# Shaping a minibinder against a DUF3617 family protein

## The starting design

The target is a DUF3617 family protein from an unclassified alphaproteobacterium, and the sequence shown may be just one domain of it.

Target sequence: MRSFPLAIALAASLSGASFANAAQPAFVGTWGRDAAQCAVPQELQGAPMVFAKDRYDQHEAHCSFSKVSGKAPGWKISASCLVEGDRQAFDFRLSVHGEALTMTDEFGKQILKRCKSSAGN

Starting binder, 65 residues: MPFLSFSERGMSPEGRERFRDKVRIAEKIRREGWRLDEEDRRILESLSPIRFQLFMRILRARLAQ

Computed backbone of the complex, before any changes:
């Protein structure tokens, strides 16, 4: 029997995609201070912030989340980040209400807006 | 880790230059207060959340010296 792949294979497919979307926290996405920042390419300093369920990426700041706790509308995150080439630990909170993400740390908070899409191209 | 270690070891050349900009600006604030020229202000205003948090940690460390 050639096919086989214990069916796993098939499965894989589509179900996985749907499930992943349904399981994503609301903070997943691309965020910027305003529409101008949302349009900046990732190669440039002013690029928007990209959150995935387990990481954050922005020009010269790349984090892997070692702990994510909480649930909509708010999360606490512990992250290990490579920032401008140096590795540092950061802790912050995220909350999402509508199209606004609030990112809070020991120095204050910033409010970001969801970018429509990186493909706004 | 409130006792964040600041080391240029492991930084890319570009990262080292940006780190030195942060140190320069933090030292200026320590000496003269928050009276930054337009270029320095623009540098700080361009920082995303994580990079701004790094700057504030550097500033706090300088103020403790």
């Amino acid at each position: 029997m050639r096919s086989f792949p214990l069916a796993i294979a098939l499965a894989a497919s589509l179900s996985g995609a749907s499930f992943a979307n349904a399981a994503q926290p609301a903070f997943v996405g691309t965020w910027g201070r305003d529409a101008a920042q949302c349009a900046v390419p990732q190669e440039l300093q002013g690029a928007p912030m990209v959150f995935a369920k387990d990481r954050y990426d922005q020009h010269e700041a790349h984090c892997s989340f070692s702990k994510v706790s909480g649930k909509a509308p708010g999360w606490k995150i512990s992250a290990s980040c490579l920032v401008e080439g140096d590795r540092q630990a950061f802790d912050f909170r995220l909350s999402v209400h509508g199209e606004a993400l609030t990112m809070t740390d020991e120095f204050g908070k910033q409010i970001l807006k969801r970018c429509k899409s990186s493909a706004g191209n | 880790m409130p006792f964040l270690s600041f080391s240029e070891r492991g930084m890319s050349p570009e990262g080292r230059e940006r780190f030195r900009d942060k140190v320069r600006i933090a030292e200026k604030i320590r000496r003269e207060g928050w009276r930054l020229d337009e270029e320095d202000r623009r540098i700080l205003e361009s920082l995303s959340p994580i990079r701004f948090q790094l700057f504030m940690r550097i500033l706090r460390a300088r103020l403790a010296q």

All structures and outcomes here come from computation rather than measurement, so real binding may differ.

The binder lays its helix 4 across the target's strands. Its Pro49 and Ile50 meet a hydrophobic surface that includes the target's Met49, Tyr56, Phe90 and Met103, while its Gln53, Met56, Arg57 and Arg60 gather around the target's Phe107. From helix 2, the binder's Arg18 and Lys22 form salt bridges with the target's Glu60 and Glu84, respectively.

Each variant is made from the baseline, meaning the best design so far, and compared with it. Edits always refer to the binder.

## The contacts around the target's Glu84

What do F19L, K22A and E45K do to the interaction with the target? They are predicted to loosen it, so the baseline stays. Alanine cannot keep the salt bridge that the binder's Lys22 makes with the target's Glu84, and positions 19 and 45 add nothing firm. The binder's Arg51 also lies less snugly against that glutamate, and its Leu54 leaves the target's Val83. Weaker support for this loop may be the cost, though no edit is isolated.

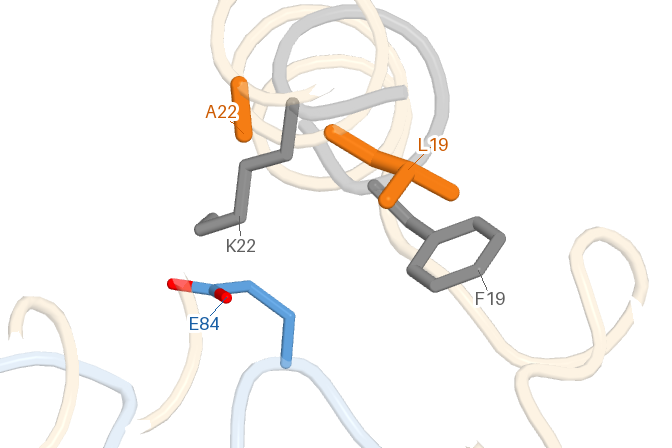
K22A and F19L near the target's Glu84, with old side chains in gray, new ones in orange and target residues in blue. Only one of the repeated predictions is pictured each time, with dashes for its possible hydrogen bonds; only those that persist from model to model count as bonds in the text.

Do R51Q and Q53L leave binding intact? Yes, and they are predicted to improve it, so both enter the baseline. The binder's Gln51 gives up arginine's salt bridge to the target's Glu84 and hydrogen bond to Gln58, but hydrogen-bonds to both Gln45 and Glu84. Its Leu53 meets the same target residues as before, Phe90, Asp105 and Phe107, and a hydrocarbon side chain plausibly suits the two rings. The binder's Arg57 also gains a salt bridge to the target's Glu106.

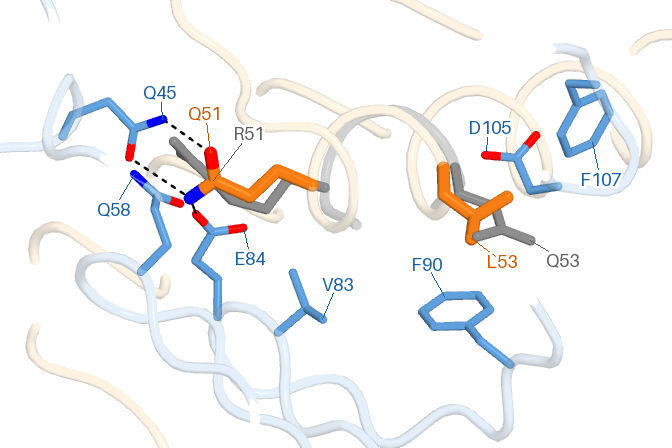
R51Q and Q53L with the target's Gln45, Gln58, Glu84, Phe90, Asp105 and Phe107.

## The aromatic patch at the target's Phe90 and Phe107

Where does a variant with R9W, E45K and L53F land relative to the baseline? Below it, by prediction. The binder's Phe53 reaches the target's Phe92 and Met103 but leaves Phe107. Meanwhile the binder's Ile50 loses the target's Met103, and its Arg57 loses the bridge to Glu106, so the larger ring may displace useful contacts. Its Trp9 finds no lasting partner, and a new backbone hydrogen bond from its Lys45 to the target's Arg33 does not make up the difference.

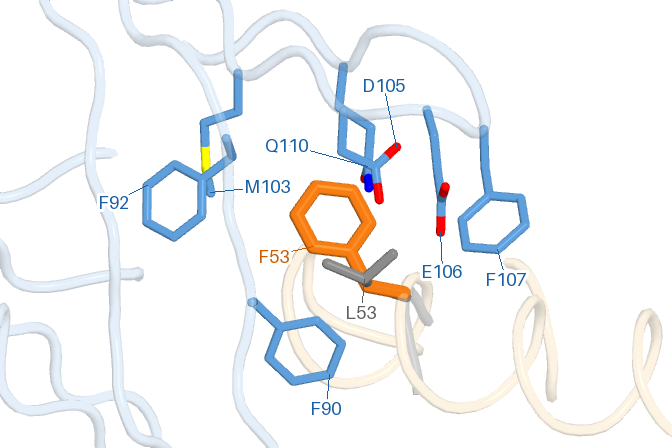
L53F among the target's Phe90, Phe92, Met103, Asp105 and Phe107.

If R18L and L53I went into the binder, would the complex be more or less stable? The model expects it to be less stable. The binder's Ile53 keeps all of leucine's partners. The visible loss is at position 18, where arginine hydrogen-bonds to the target's Gln45 and His59 and rests against Glu84, while leucine only grazes Gln45. A short nonpolar side chain seems a poor match for this polar rim, although isoleucine's shape could also contribute.

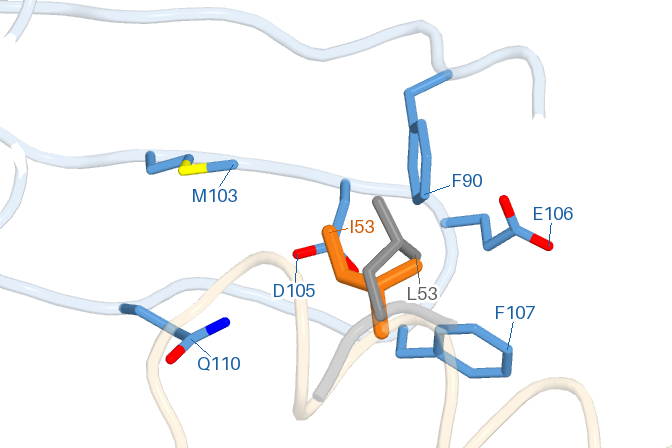
L53I beside the target's Phe90, Asp105 and Phe107.

Is binding gained or reduced with G10Y, G15N and L53H? Predicted binding is greatly reduced. The binder's Tyr10 makes no lasting contact, and its His53 keeps leucine's neighbours. Its Asn15 gains a hydrogen bond to the target's Glu60, but its Ser12 loses one to that same residue. The binder's Ile50 and Leu54 also slip from the target's Cys63 and Val83. Replacing flexible glycines may disturb how the binder sits, but the histidine cannot be cleared.

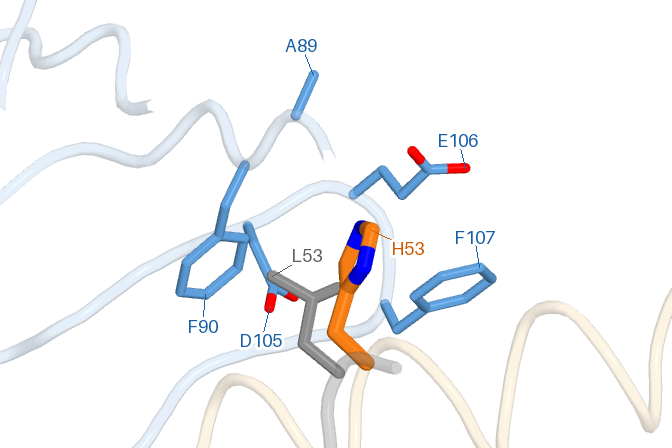
L53H beside the target's Phe90, Asp105 and Phe107.

## The start of helix 4

Would a variant with E14K and S48R be a stronger or a weaker candidate? Weaker, the prediction suggests. The binder's Ser48 hydrogen-bonds to the target's Gln58. Arginine trades that bond for one to the backbone of the target's Gly46 and touches more surface, but it brings a positive charge close to the target's Arg33. Repulsion and bulk may outweigh the added contact. Binder position 14 only brushes the target's Glu60 with either charge.

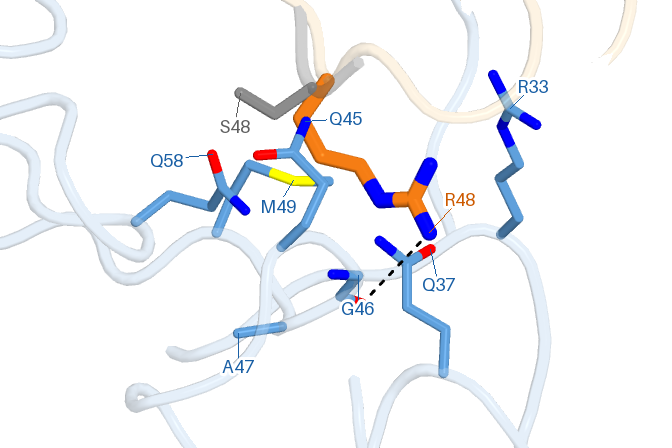
S48R with the target's Arg33, Gln37, Gly46, Met49 and Gln58.

What happens to the interaction with E45G and I50V? It loosens in the model. The binder's Ile50 nestles among the target's Tyr56, Ala61, Cys63, Phe90, Phe92 and Met103, whereas valine, a carbon smaller, reaches only Tyr56, Val83 and Phe90. The binder's Ser48 also loses its bond to the target's Gln58. An underfilled pocket is a likely explanation, though glycine at position 45 could also unsettle helix 3.

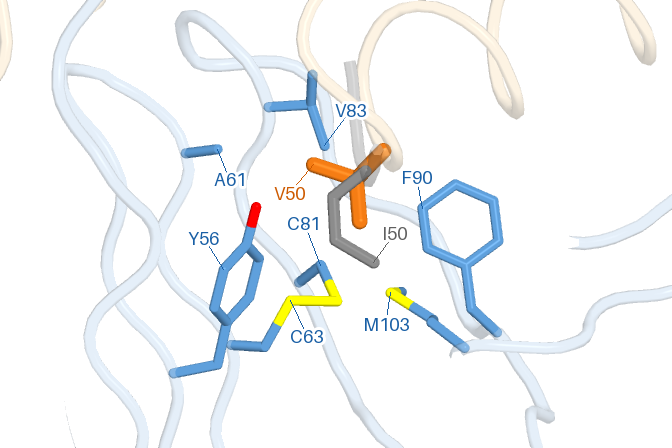
I50V in the pocket lined by the target's Tyr56, Ala61, Cys63, Val83, Phe90 and Met103.

## Along the face of helix 4

Does binding survive E45D and L53D intact? No, it is predicted to be badly impaired. The binder's Asp53 still touches the target's Phe90 and Phe107, but places a negative charge near Glu106. Aromatic rings offer little to replace the water a carboxylate sheds, and the nearby acid probably adds repulsion. The binder's Asp45 makes no lasting contact, and its Ser48 bond to the target's Gln58 and Ile50 contact with Cys63 both disappear.

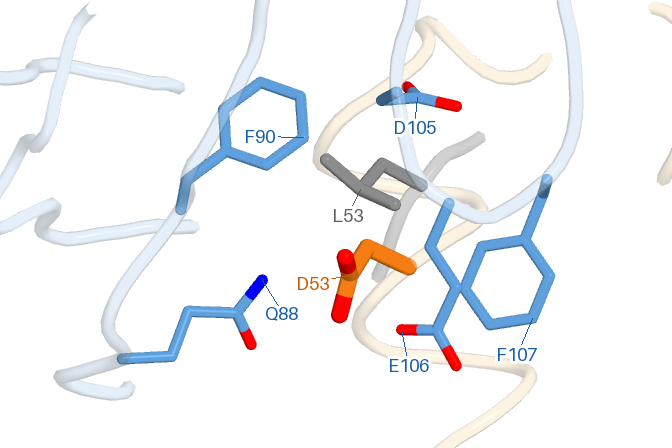
L53D near the target's Phe90, Asp105, Glu106 and Phe107.

Where do E8L and Q51R place the design against the baseline? It is predicted to fall below. Restoring the binder's Arg51 brings back a salt bridge to the target's Glu84 and a hydrogen bond to Gln58. However, the backbone of the binder's Ser46 loses its bond to the target's Gln45, and position 8 loses its faint contact with the target's Leu82 and Arg87. The contacts do not clearly explain the decline, but an added salt bridge evidently guarantees nothing.

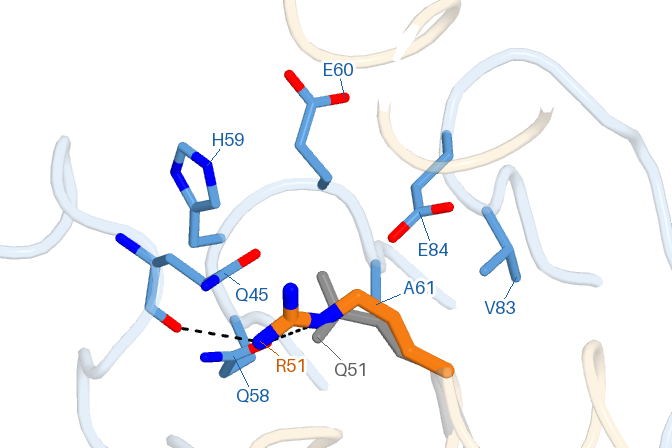
Q51R with the target's Gln45, Gln58 and Glu84.

Would K22Q, Q51R and L53Q make the complex more or less stable? Its predicted stability is about the same, and the baseline is kept. The target's Glu84 loses a salt bridge from binder position 22 and gains one from position 51. The binder's Gln53 lies against the aromatic patch and hydrogen-bonds to the target's Asp105, so a neutral polar residue can be accommodated. This variant is simply the starting design with K22Q, which cautions against treating Gln51 and Leu53 as essential.

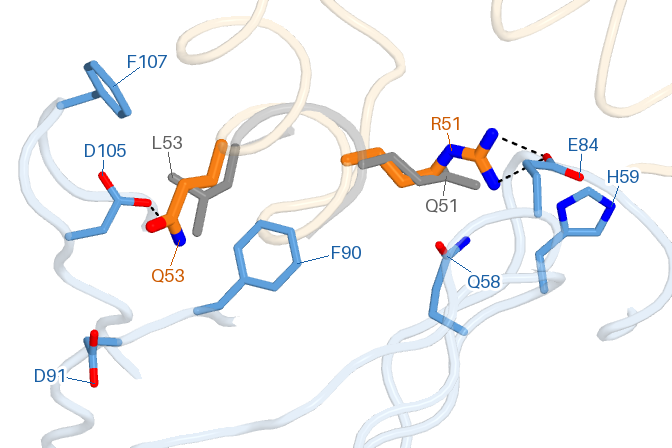
Q51R and L53Q with the target's Gln58, Glu84, Phe90, Asp105 and Phe107.

Do S12A and L53V add to binding or take from it? They cause a large predicted loss. Alanine lacks the hydroxyl with which the binder's Ser12 hydrogen-bonds to the target's Glu60. The binder's Val53 keeps leucine's partners, but it is shorter and branches next to the backbone, so it may fit less well. The binder's Ser48 also loses its bond to the target's Gln58, and its Ile50 leaves Cys63. Either edit could be responsible.

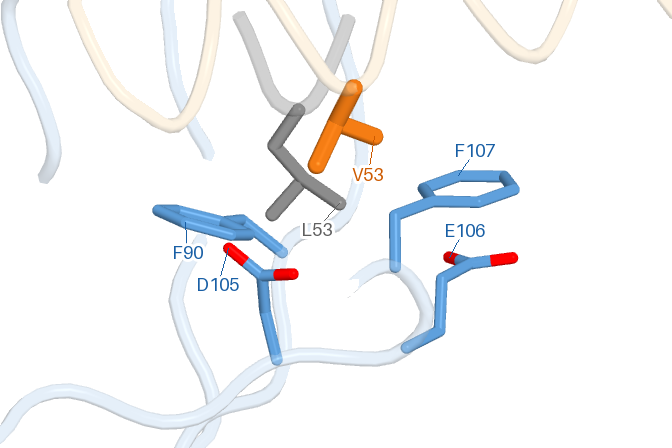
L53V beside the target's Phe90, Asp105 and Phe107.

Would S7P, Q51A and R60M give a stronger or a weaker candidate? A far weaker one, it seems, as the model cannot place the binder reliably. Alanine cannot supply the hydrogen bonds from the binder's Gln51 to the target's Gln45 and Glu84, and methionine cannot replace the salt bridge from its Arg60 to the target's Glu106. Proline may also disrupt helix 1. Without a trustworthy structure, these remain possibilities.

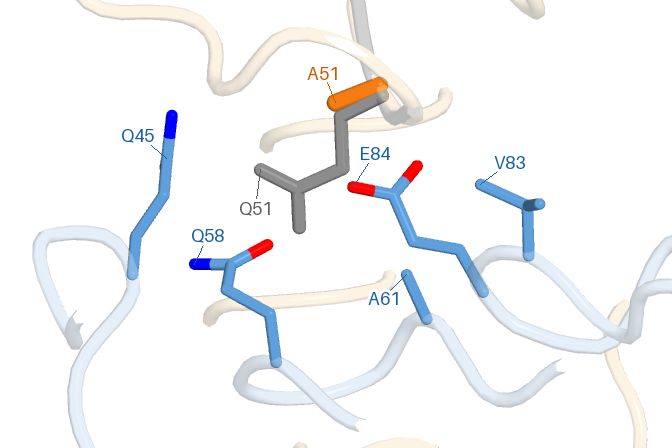
Q51A with the target's Gln45, Gln58 and Glu84.

## Helix 2 and the polar rim

How do F19L and K22M affect the interaction? They are predicted to tighten it, and both join the baseline. The binder's Met22 rests against the target's Glu84 in place of a salt bridge, while position 19 leaves the target's Asp86 and just brushes Glu84. The binder's Ile50 gains the target's Cys81, and its Leu54 gains Glu84. Since F19L also appeared in the less favourable variant with K22A and E45K, methionine's long, flexible chain may be what helps, though it is never tested alone.

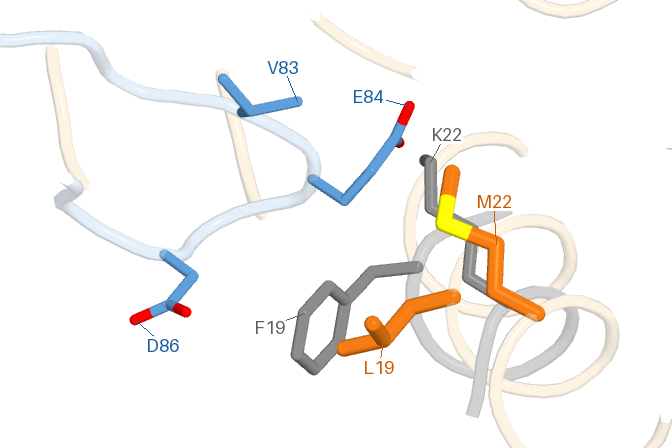
K22M and F19L near the target's Val83, Glu84 and Asp86.

Is binding left intact by E45K and L47K? No, the prediction shows severe impairment. Both new lysines sit at the edge of contact with the target's Arg33, where added positive charge may be unwelcome. Farther away, the binder's Glu14 loses a hydrogen bond to the target's His59, its Arg18 lies less closely against Gln45, and its Met22 leaves Glu84. The faint contacts at the edited sites do not by themselves explain so large a drop.

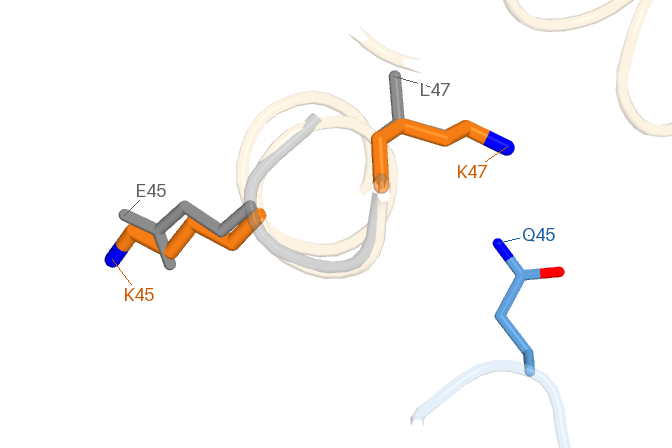
L47K and E45K near the target's Gln45.

Where does a variant with E14N, R18T and R57Y rank against the baseline? Far below it in the prediction, with the binder shifted on the target. Threonine loses the salt bridges from the binder's Arg18 to the target's Glu60 and Glu84, and its Asn14 drops the bond to His59. Its Tyr57 keeps the aromatic contacts and hydrogen-bonds to the target's Glu106, but gives up the salt bridge there and the bonds to Gln88 and Ala89's backbone. Two polar anchors probably weaken together.

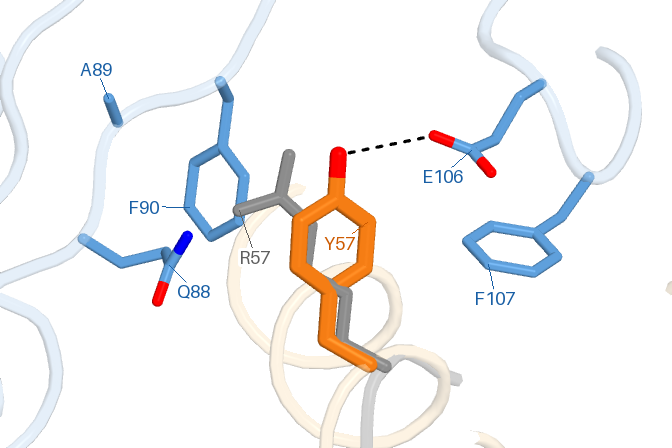
R57Y among the target's Gln88, Ala89, Phe90, Glu106 and Phe107.

With F6P and R18I, would the complex be more or less stable? Much less stable, according to the model. The binder's Ile18 touches the target's Gln45 but can neither hydrogen-bond to it nor pair with Glu60 and Glu84. Its Met22 also leaves that last glutamate, although its Leu19 moves against it. The result fits the leucine and threonine variants in suggesting that position 18 needs arginine's reach and charge. Proline in helix 1 may add damage of its own.

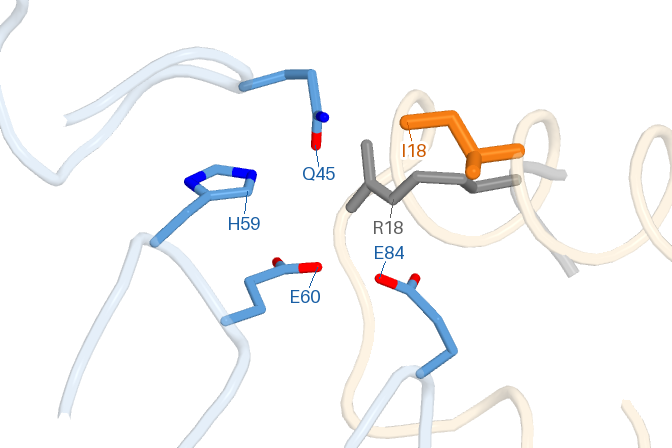
R18I with the target's Gln45, His59, Glu60 and Glu84.

## The turn from helix 3 into helix 4

Is binding gained or reduced with S46R, L47Y and F52Y? A gain is predicted, and all three pass into the baseline. The binder's Arg46 keeps the backbone hydrogen bond to the target's Gln45, its Tyr47 adds a backbone bond to Arg33, and its Tyr52 still only skims Gln110. The binder's Phe6 and Ile50 gain the target's His62 and Ala61, respectively, while its Gln51 loses the bond to Glu84. The new side chains make little direct contact, so they may help by adjusting the binder's seating.

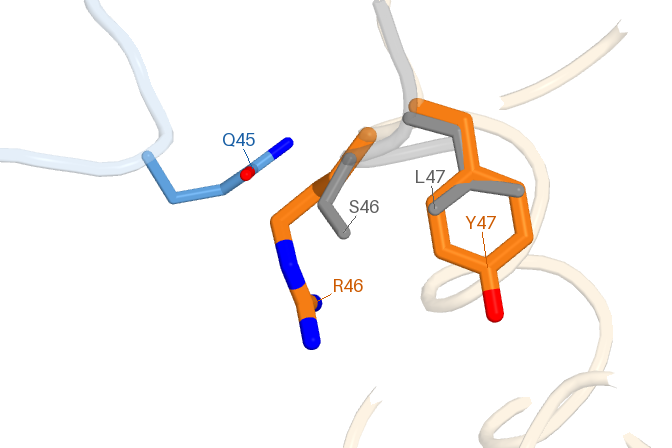
S46R and L47Y near the target's Gln45.

Would S48K and R60K make the binder a stronger or a weaker candidate? Far weaker, it seems, with no dependable arrangement predicted for the complex. Lysine replaces the small hydroxyl by which the binder's Ser48 bonds to the target's Gln58, echoing the long, positive S48R. At position 60, lysine keeps the charge but lacks arginine's flat head, which may suit the target's Glu106 and Phe107. Neither explanation can be checked against contacts.

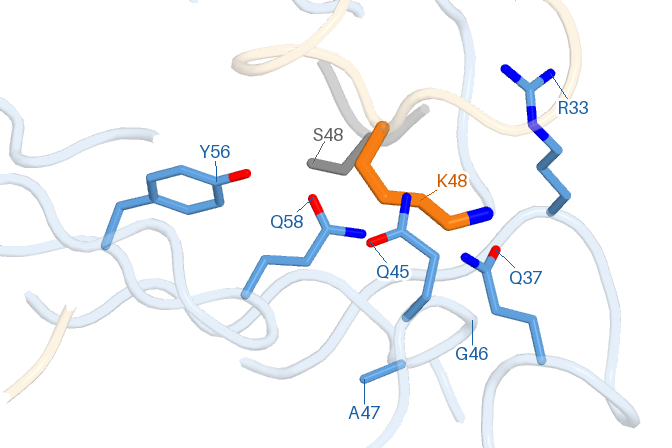
S48K with the target's Arg33, Gln45 and Gln58.

## The whole interface

The best design carries F19L, K22M, S46R, L47Y, R51Q, F52Y and Q53L. It is predicted to be far better than the starting design, and its interface is modelled with confidence.

Final binder: MPFLSFSERGMSPEGRERLRDMVRIAEKIRREGWRLDEEDRRILERYSPIQYLLFMRILRARLAQ

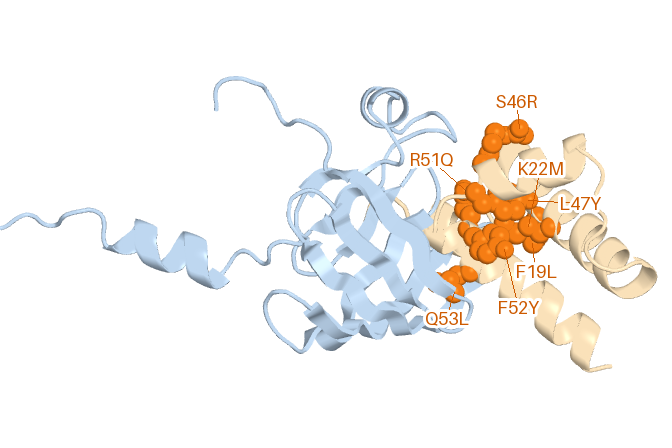
The final complex, with the target in pale blue, the binder in pale orange and the side chains that differ from the start as orange spheres.

## What this target wants

Because every variant combines edits, the preferences at individual positions are inferences.

The predictions favor a hydrophobic centre on helix 4. The binder's Ile50 fills the pocket around the target's Tyr56, Cys63 and Phe90 more fully than valine does, flanked by the binder's Pro49 and Leu54. At position 53, leucine suits the target's Phe90 and Phe107, and glutamine is workable. Variants carrying phenylalanine or isoleucine there fare worse, and those with valine, histidine or aspartate much worse.

Around this centre, the predictions favor arginine at binder position 18 for the target's Glu60 and Glu84, and at 57 and 60 for its Glu106 and Phe107. They also favor keeping the binder's Ser12 and Ser48 as small hydrogen-bonding partners for the target's Glu60 and Gln58. Near the target's Glu84, uncharged residues at binder positions 22 and 51 serve well, with methionine and glutamine in the best design. Binder positions 46 and 47 contribute through their backbones and accept arginine and tyrosine.

The predictions argue against long positive side chains at binder positions 45, 47 and 48, near the target's Arg33, and against negative charge at 53. Proline in helix 1 and any tested replacement of the binder's Glu45 appear only in less favourable variants, so both are best avoided.